Engineer: The target is a UBX domain-containing protein from Methanomicrobia, possibly just one domain of it: MGLSDQNLKESKNYRIMIDSEGIGHIRILRRINLRTLMEIFKDLYMELKKNPEKSPHMRIYVSPSIYEEMSDNMKYFHEFAVSCMDGTFELIIIS

The starting nanobody, numbered sequentially along its chain, is: QVQLQESGGGLVQPGGSLRLSCAASGSISSLVYIGWYRQAPGKQREQVATIFNGGKIEYADSVKGRFTISRDNAKNTVYLQMNSLKPEDTAVYYCNAFRKSGGGDLEESWGQGTQVTVSS

The two are predicted to dock like this:
């Protein structure tokens, strides 16, 4: 598939894109609440589902300090996202 | 697959109270979250209060301590008790729900909204 990288949404708190391989990427730049995190996931998931030939695949990137600020919310979110993605959801902690 | 109908809006003086109701119909056993947004004229829609599956509750900072969200599963209804109302709470309040359906699809539902006006 000859897809190019594409920023889907950008704010001071997060960035969302789909790369040329069709993998969704969520970069968390500042703390956000659980409802916002769930909405980001929903939007990206629904966009990835538009390609019926690929199962959705996502990665979320968060710094250790932001992860700790969000820890209960991130754990809730991670369990939900994994349940949707058949194991192709990856949480990546980057410093 | 989830239909939402809000009620309970109206005109109230500052310091007053209102209780909003959101009656849900359809497949509500698979809800991920249900809650309330509001939108004032000329402003972006904002989160007010949300109940997540498992019982976790999240409030906007501007309403903490004044608003309480609750759910009556027997009636398939979510309530927003709004106390100590301020003119800044004036908005259309929307019920919103999110469910995970069979096959992994994610479905979002919105009610039509109910007007709350807090006027001195």
């Amino acid at each position: 598939m000859g897809l190019s990288d594409q920023n889907l949404k950008e704010s001071k708190n997060y960035r969302i894109m789909i790369d040329s391989e069709g993998i969704g990427h969520i970069r968390i730049l500042r703390r956000i609440n659980l409802r916002t995190l769930m909405e980001i996931f929903k939007d990206l998931y629904m966009e990835l589902k538009k390609n019926p030939e690929k199962s959705p695949h996502m990665r979320i990137y968060v710094s250790p300090s932001i992860y700790e600020e969000m820890s209960d919310n991130m754990k809730y979110f991670h369990e939900f996202a994994v349940s949707c993605m058949d194991g192709t959801f990856e949480l990546i902690i980057i410093s | 697959q989830v239909q939402l109908q809000e009620s309970g809006g109206g005109l109230v003086q500052p310091g007053g109270s209102l209780r909003l109701s959101c009656a849900a119909s359809g497949s509500i056993s698979s809800l991920v979250y249900i809650g309330w947004y509001r939108q004032a004229p000329g402003k972006q829609r904002e989160q007010v209060a949300t109940i997540f599956n498992g019982g976790k509750i999240e409030y906007a900072d501007s309403v903490k301590g004044r608003f309480t969200i609750s759910r009556d599963n027997a009636k398939n209804t979510v309530y927003l008790q709004m106390n100590s109302l301020k003119p800044e709470d004036t908005a259309v309040y929307y019920c919103n729900a999110f469910r995970k359906s069979g096959g992994g699809d994610l479905e979002e539902s919105w009610g039509q909204g109910t007007q709350v006006t807090v006027s001195s």

Where do they meet?

Analyst: On a mostly helical face of the target, formed by two stretches, Asn33 to Lys49 and Asp72 to Asp86. It offers charged side chains such as Arg35 and Lys42 alongside nonpolar ones such as Leu34, Met38 and Phe80. All structures and binding effects here are computed, not measured, and may be mistaken.

Engineer: Each round builds on the best design so far, the template. What comes of Y33E in CDR1 with D105E in CDR3?

Analyst: Predicted affinity is much lower, and no reliable pose emerges. Binder Tyr33 hydrogen-bonds to target Arg35 and lies against it and Met38, while binder Asp105 forms a salt bridge with target Lys49. Glutamate keeps the charge at 105 but removes the ring at 33, the likelier problem, though the replacements aren't separated.

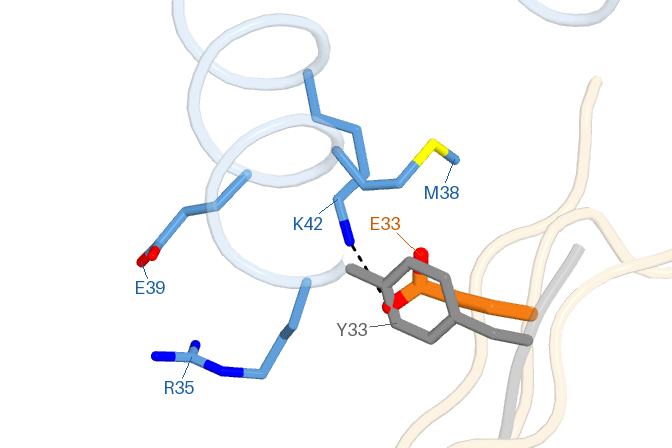
Y33E near target Arg35, Met38, Glu39 and Lys42, with the old side chain gray, the new one orange and target residues blue. Throughout, dashed lines are the polar contacts of just the one model drawn; the text follows the consensus of the predictions, so the two can differ.

Engineer: And T50Q, in CDR2?

Analyst: It leaves predicted affinity far lower, with no dependable pose. Binder Thr50 hydrogen-bonds to target Arg35. Glutamine can also form hydrogen bonds, but may be too long for this spot.

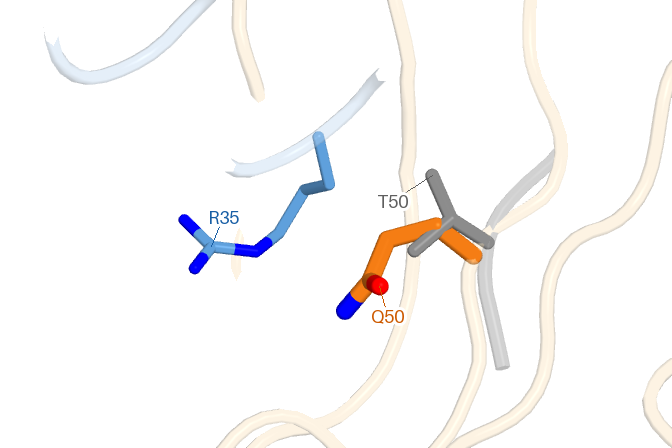
T50Q beside target Arg35.

Engineer: What about Y33K, F52W, E58M and F98M together?

Analyst: Much lower predicted affinity, and the placement is uncertain. Besides Tyr33, the binder changes Phe52, which rests on target Leu34, Arg35 and Tyr76; Glu58, which hydrogen-bonds to the target backbone at Leu34 and Arg35; and Phe98, which touches target Lys42 and Phe80. Methionine cannot replace those hydrogen bonds, but no single cause is established.

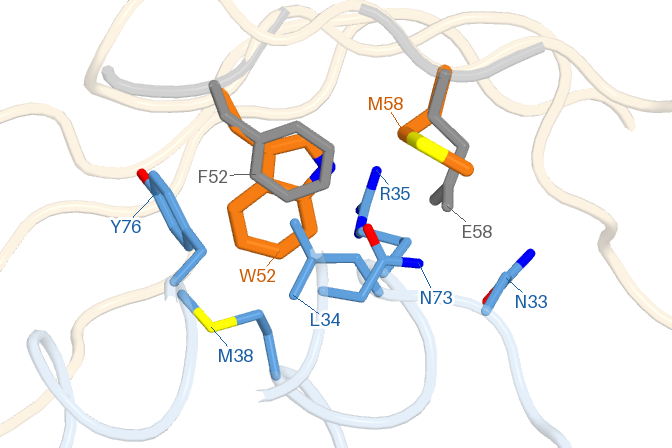
F52W and E58M overlaid on the template's pose, near target Leu34, Arg35 and Tyr76.

Engineer: How does K100L do in CDR3?

Analyst: Predicted affinity is far lower, without a trustworthy pose. Binder Lys100 rests against target Cys84, a contact leucine should also suit, so the contacts don't explain this. The starting design remains the template.

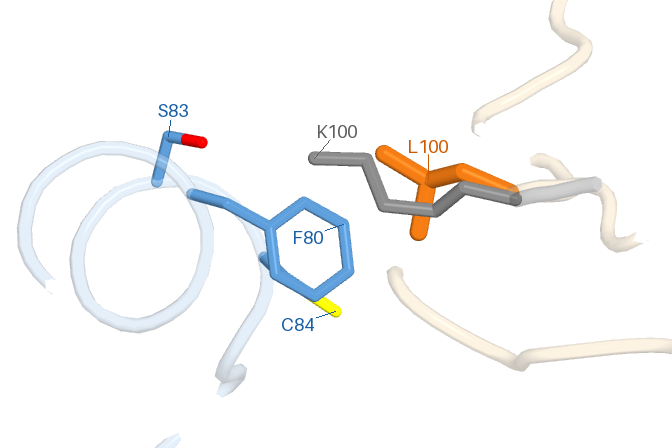
K100L near target Phe80, Ser83 and Cys84.

Engineer: What happens with V32Q in CDR1 and G104R in CDR3?

Analyst: Predicted affinity is higher, and the pair enters the template. Binder Gln32 keeps valine's contact with target Phe80, reaches Met38 and hydrogen-bonds to Tyr76. Binder Arg104 retains glycine's backbone hydrogen bond to target Tyr45, while binder Leu106 comes off target Lys42. The added contacts may help, but either replacement could be responsible.

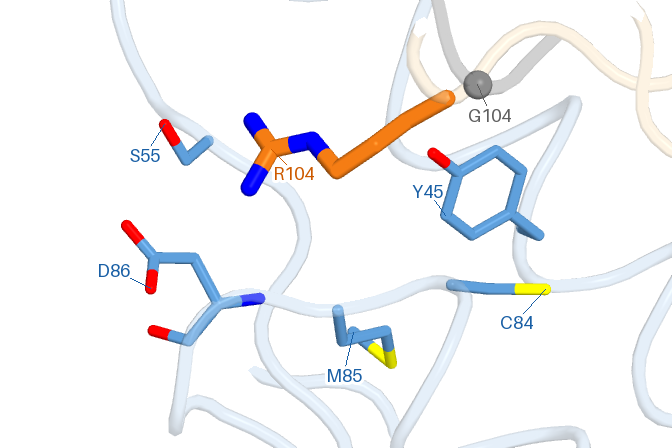
G104R near target Tyr45, Cys84, Met85 and Asp86.

Engineer: And F98L, in CDR3?

Analyst: This gives higher predicted affinity and is carried forward. Binder Phe98 touches target Met38, Lys42 and Phe80, whereas leucine touches only Lys42. Binder Leu106 now reaches target Phe80, and binder Gln32 loses a hydrogen bond to target Tyr76. The smaller nonpolar side chain may let the loop settle better.

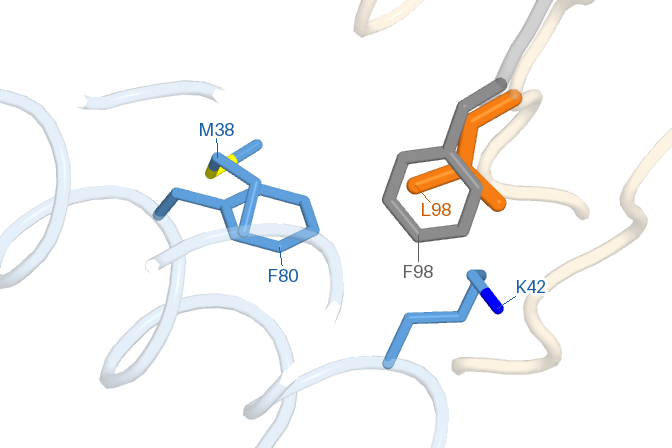
F98L among target Met38, Lys42 and Phe80.

Engineer: How do F52D and E58Y fare in CDR2?

Analyst: Predicted affinity is much lower, and the complex has no convincing arrangement. Aspartate puts a charge where binder Phe52 covers target Leu34 and Tyr76. Tyrosine removes the carboxylate at binder 58 that suits the target's backbone NH groups. Either could be costly.

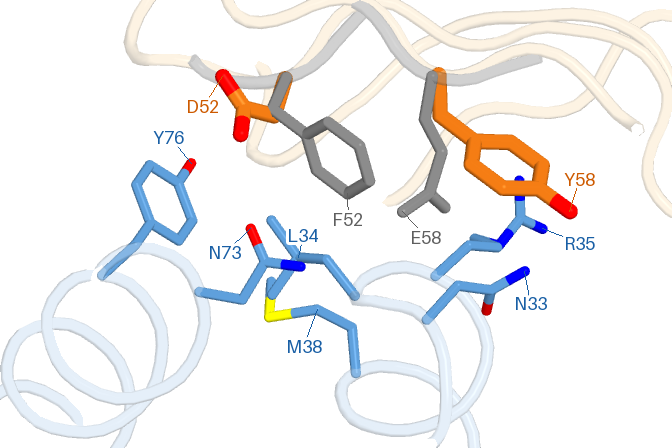
E58Y and F52D overlaid on the template's pose, near target Leu34, Arg35 and Tyr76.

Engineer: What does R104N do?

Analyst: Predicted affinity is essentially unchanged, so binder Arg104 stays. In the current template it touches target Cys84 and forms a salt bridge with Asp86. Asparagine gives up that bridge but keeps the Cys84 contact and adds a hydrogen bond to its backbone. Both keep the backbone bond to target Tyr45, so the positive charge seems dispensable.

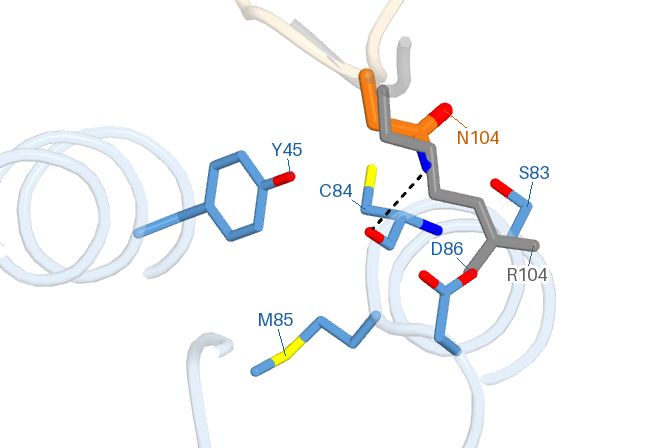
R104N near target Tyr45, Cys84 and Asp86.

Engineer: And L98N with E108G, both in CDR3?

Analyst: They make predicted affinity much lower. Binder Leu98 and Glu108 both lean on target Lys42, the glutamate also pairing with its charge. Asparagine only grazes it, and glycine makes no lasting contact. Hydrogen bonds from binder Tyr37 to target Glu39 and from binder Lys100 to target Ser83 also disappear. New contacts with target Met38 and Tyr76 apparently don't compensate.

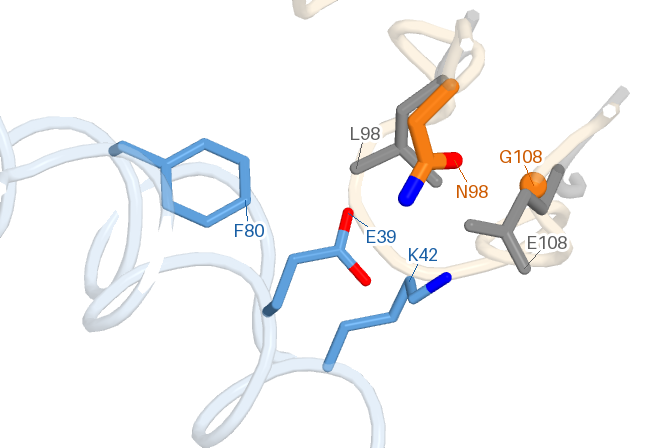
L98N and E108G near target Glu39, Lys42 and Phe80.

Engineer: What about Y33Q and R104H?

Analyst: The pair has far lower predicted affinity and no credible pose. Glutamine lacks the ring that binder Tyr33 lays against target Arg35 and Met38, and histidine is unlikely to keep binder Arg104's salt bridge to target Asp86. Since asparagine is tolerated at 104, I suspect position 33 more.

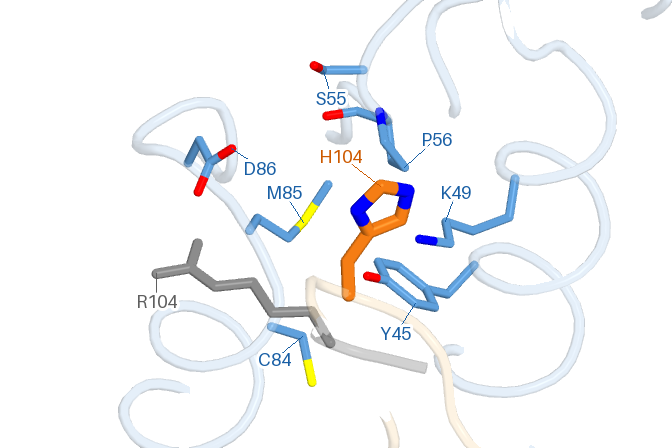
R104H overlaid on the template's pose, near target Tyr45, Cys84 and Asp86.

Engineer: And Y33K alone?

Analyst: Predicted affinity is much lower, with the pose unresolved. This isolates binder position 33. Lysine could be repelled by target Arg35, but designs with glutamate or glutamine here also fare poorly, so the likelier common cause is losing the aromatic surface against target Arg35 and Met38.

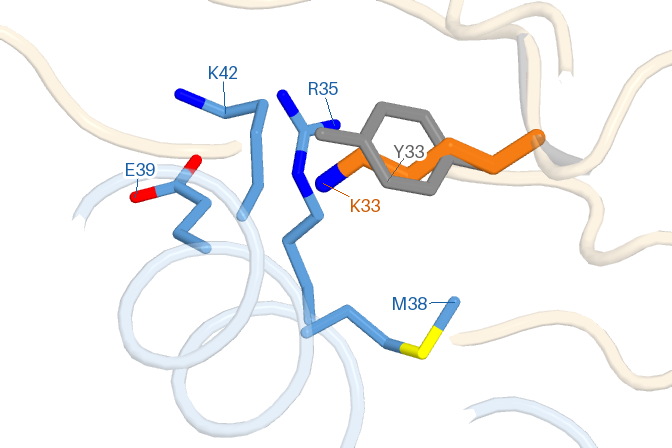
Y33K overlaid on the template's pose, near target Arg35, Met38, Glu39 and Lys42.

Engineer: What follows from F52H with L98D?

Analyst: Far lower predicted affinity, and no reliable docking. Histidine is more polar than binder Phe52 and may suit target Leu34 and Tyr76 less well. Aspartate at binder 98 could attract target Lys42, but gives up leucine's nonpolar contact with it. Their effects can't be told apart.

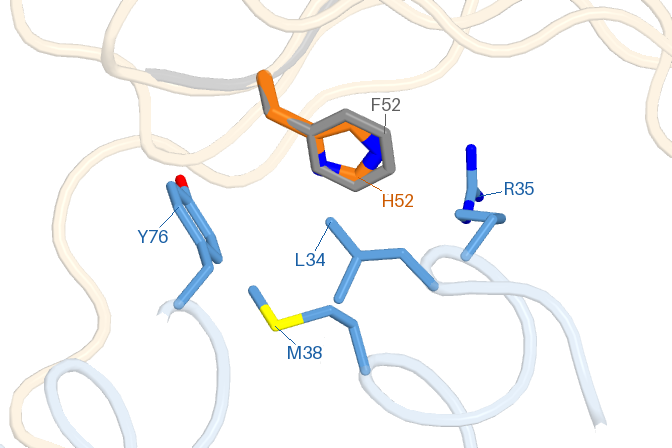
F52H overlaid on the template's pose, near target Leu34, Arg35, Met38 and Tyr76.

Engineer: How about F52W, N53F, L98A and G103F?

Analyst: Together they give much lower predicted affinity and an uncertain pose. Larger rings may crowd target Tyr76, which binder Phe52 touches and binder Asn53 engages through a backbone hydrogen bond. Alanine at binder 98 offers target Lys42 less surface. Binder Gly103 has no stable contact to lose, though phenylalanine could constrain the loop.

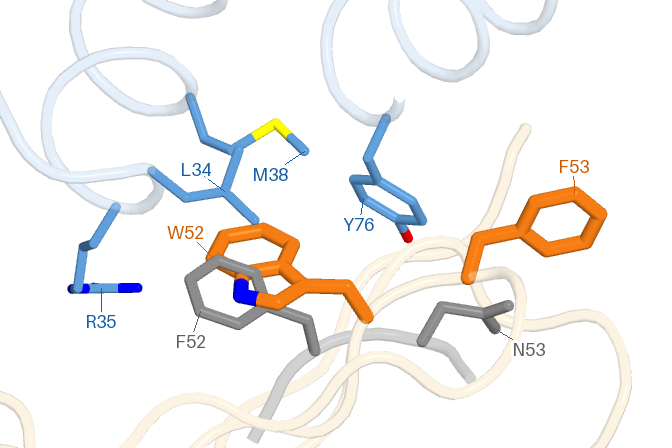
F52W and N53F near target Leu34, Arg35, Met38 and Tyr76.

Engineer: And Q32I, E58S, K100H and R104K?

Analyst: Predicted affinity is far lower, and the binder shifts. Its residue 32 moves from target Phe80 to Ser83 and Cys84. Binder Ser58 touches target Tyr76 instead of bonding to the Leu34 and Arg35 backbone. Binder His100 loses the hydrogen bonds to target Ser83, and binder Lys104 leaves target Tyr45 and Asp86 for Lys49. Binder Tyr33 and Gln47 also stop lying against target Arg35. Losing binder Glu58 may release that anchor, but it isn't isolated.

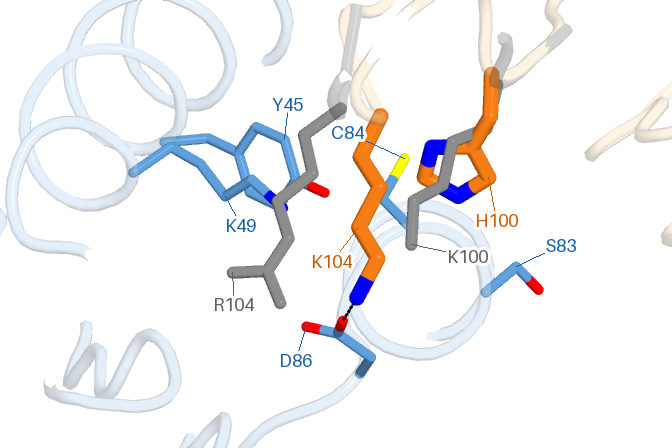
R104K and K100H near target Tyr45, Lys49, Ser83, Cys84 and Asp86, with the template overlaid on the variant's pose.

Engineer: What do L98N and E108W give?

Analyst: Much lower predicted affinity, with no dependable pose. Tryptophan offers surface, but cannot replace binder Glu108's salt bridge to target Lys42, and asparagine is more polar than the leucine against that lysine. This round and the E108G round both include L98N, so the blame stays unresolved.

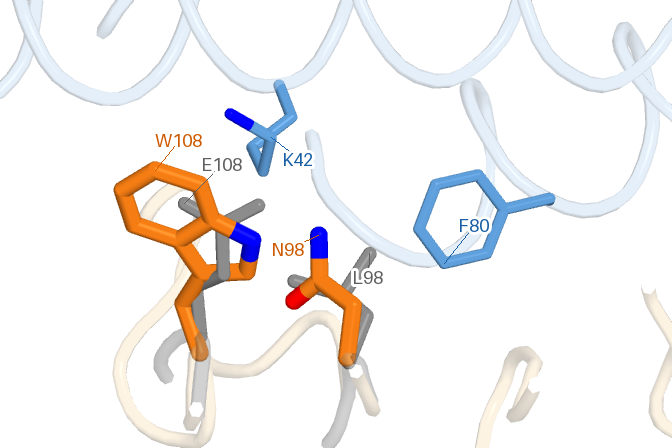
E108W and L98N overlaid on the template's pose, near target Lys42 and Phe80.

Engineer: What about Q32V, K100L, S101T and G103R?

Analyst: Predicted affinity is higher, and all four join the template. Binder Val32 keeps the contact with target Phe80. Binder Leu100 stays on target Cys84 but drops lysine's hydrogen bonds to Ser83. Binder Thr101, like serine, has no lasting contact, while binder Arg103 adds a backbone hydrogen bond to target Lys49. Binder Leu106 trades target Phe80 for Phe41 and Cys84, and binder Lys56 reaches target Tyr76.

No replacement earns the credit alone. K100L does poorly in the starting design, so its effect may depend on the surrounding loop, or the others may offset it.

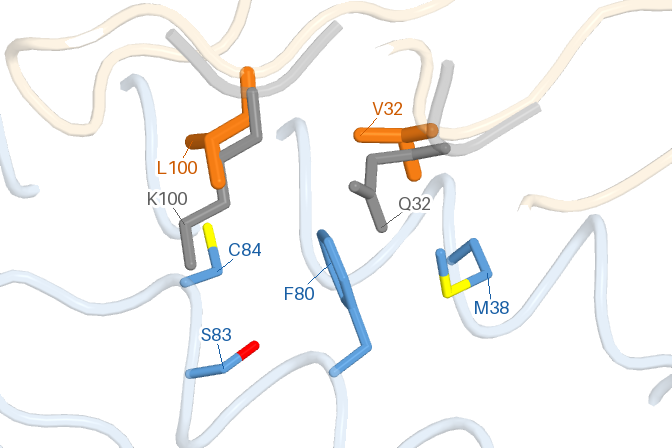
Q32V and K100L near target Met38, Phe80, Ser83 and Cys84.

Engineer: And N96P with L98I, in CDR3?

Analyst: That combination has much lower predicted affinity. Binder Asn96 hydrogen-bonds to target Arg35, which proline scarcely reaches, and proline may also strain the loop's base. Isoleucine at binder 98 still touches target Lys42, though binder Lys56 leaves target Tyr76. Proline is the likelier cause, without being isolated.

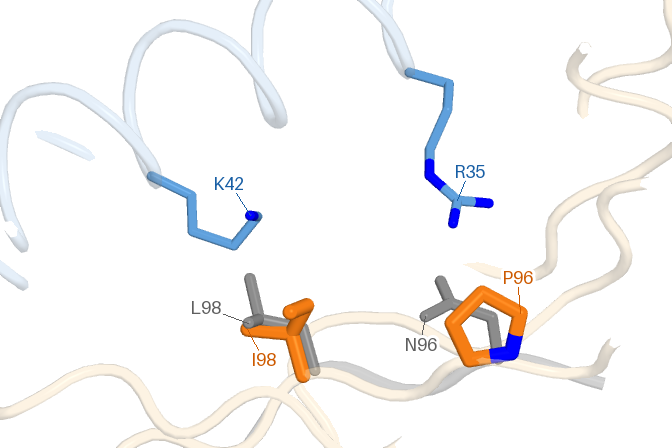
L98I and N96P near target Arg35 and Lys42.

Engineer: What does L98F do?

Analyst: Predicted affinity is far lower. Both side chains touch target Lys42, but with phenylalanine, binder Leu100 loses target Cys84, binder Arg103 loses its bond to target Lys49, and binder Lys56 loses target Tyr76. Binder Arg104 gains contact with target Met85. As in the opposite replacement, the ring seems to fit the loop less well than leucine.

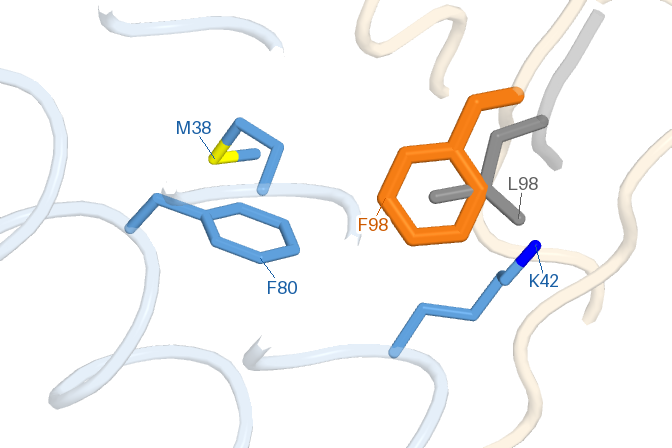
L98F among target Met38, Lys42 and Phe80.

Engineer: Which design is best overall?

Analyst: The template from round 16, with a confidently modelled interface and much higher predicted affinity than the start. It differs by F98L, K100L, S101T, G103R and G104R, all in CDR3: QVQLQESGGGLVQPGGSLRLSCAASGSISSLVYIGWYRQAPGKQREQVATIFNGGKIEYADSVKGRFTISRDNAKNTVYLQMNSLKPEDTAVYYCNALRLTGRRDLEESWGQGTQVTVSS

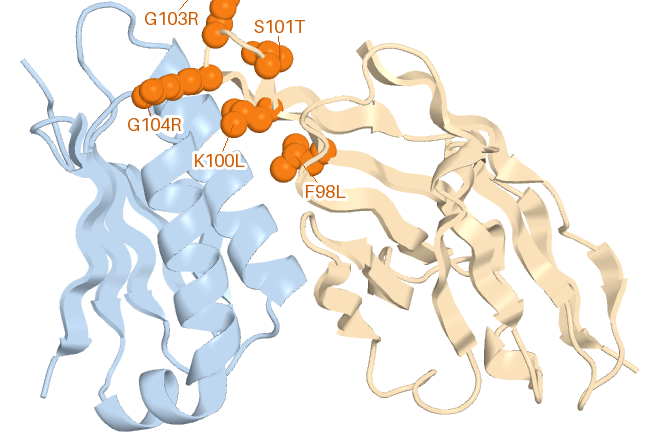
The final complex, with the target pale blue, the binder pale orange and side chains that differ from the start as orange spheres.

Engineer: So what does this target want from a binder?

Analyst: The predictions favor a closely fitted cradle for target Arg35: the ring of binder Tyr33, short hydrogen-bonding partners at Thr50 and Asn96, and Gln47 alongside. Nearby, they favor keeping binder Phe52 on the target's Leu34, Met38 and Tyr76 patch, and binder Glu58 on the target's backbone. At target Lys42, they favor leucine at binder 98 and an acid at 108. Evidence is most direct for 33, 50 and 98, since 52, 58, 96 and 108 change only in combinations.

The rest of CDR3 holds the target's Tyr45, Lys49 and Cys84 region through the binder's nonpolar Leu100 and Leu106, acidic Asp105, and backbone bonds at 103 and 104, with arginine or asparagine acceptable at 104. The predictions argue against losing the ring at 33, glutamine at 50, phenylalanine at 98, and assuming that a CDR3 replacement behaves alike in every template.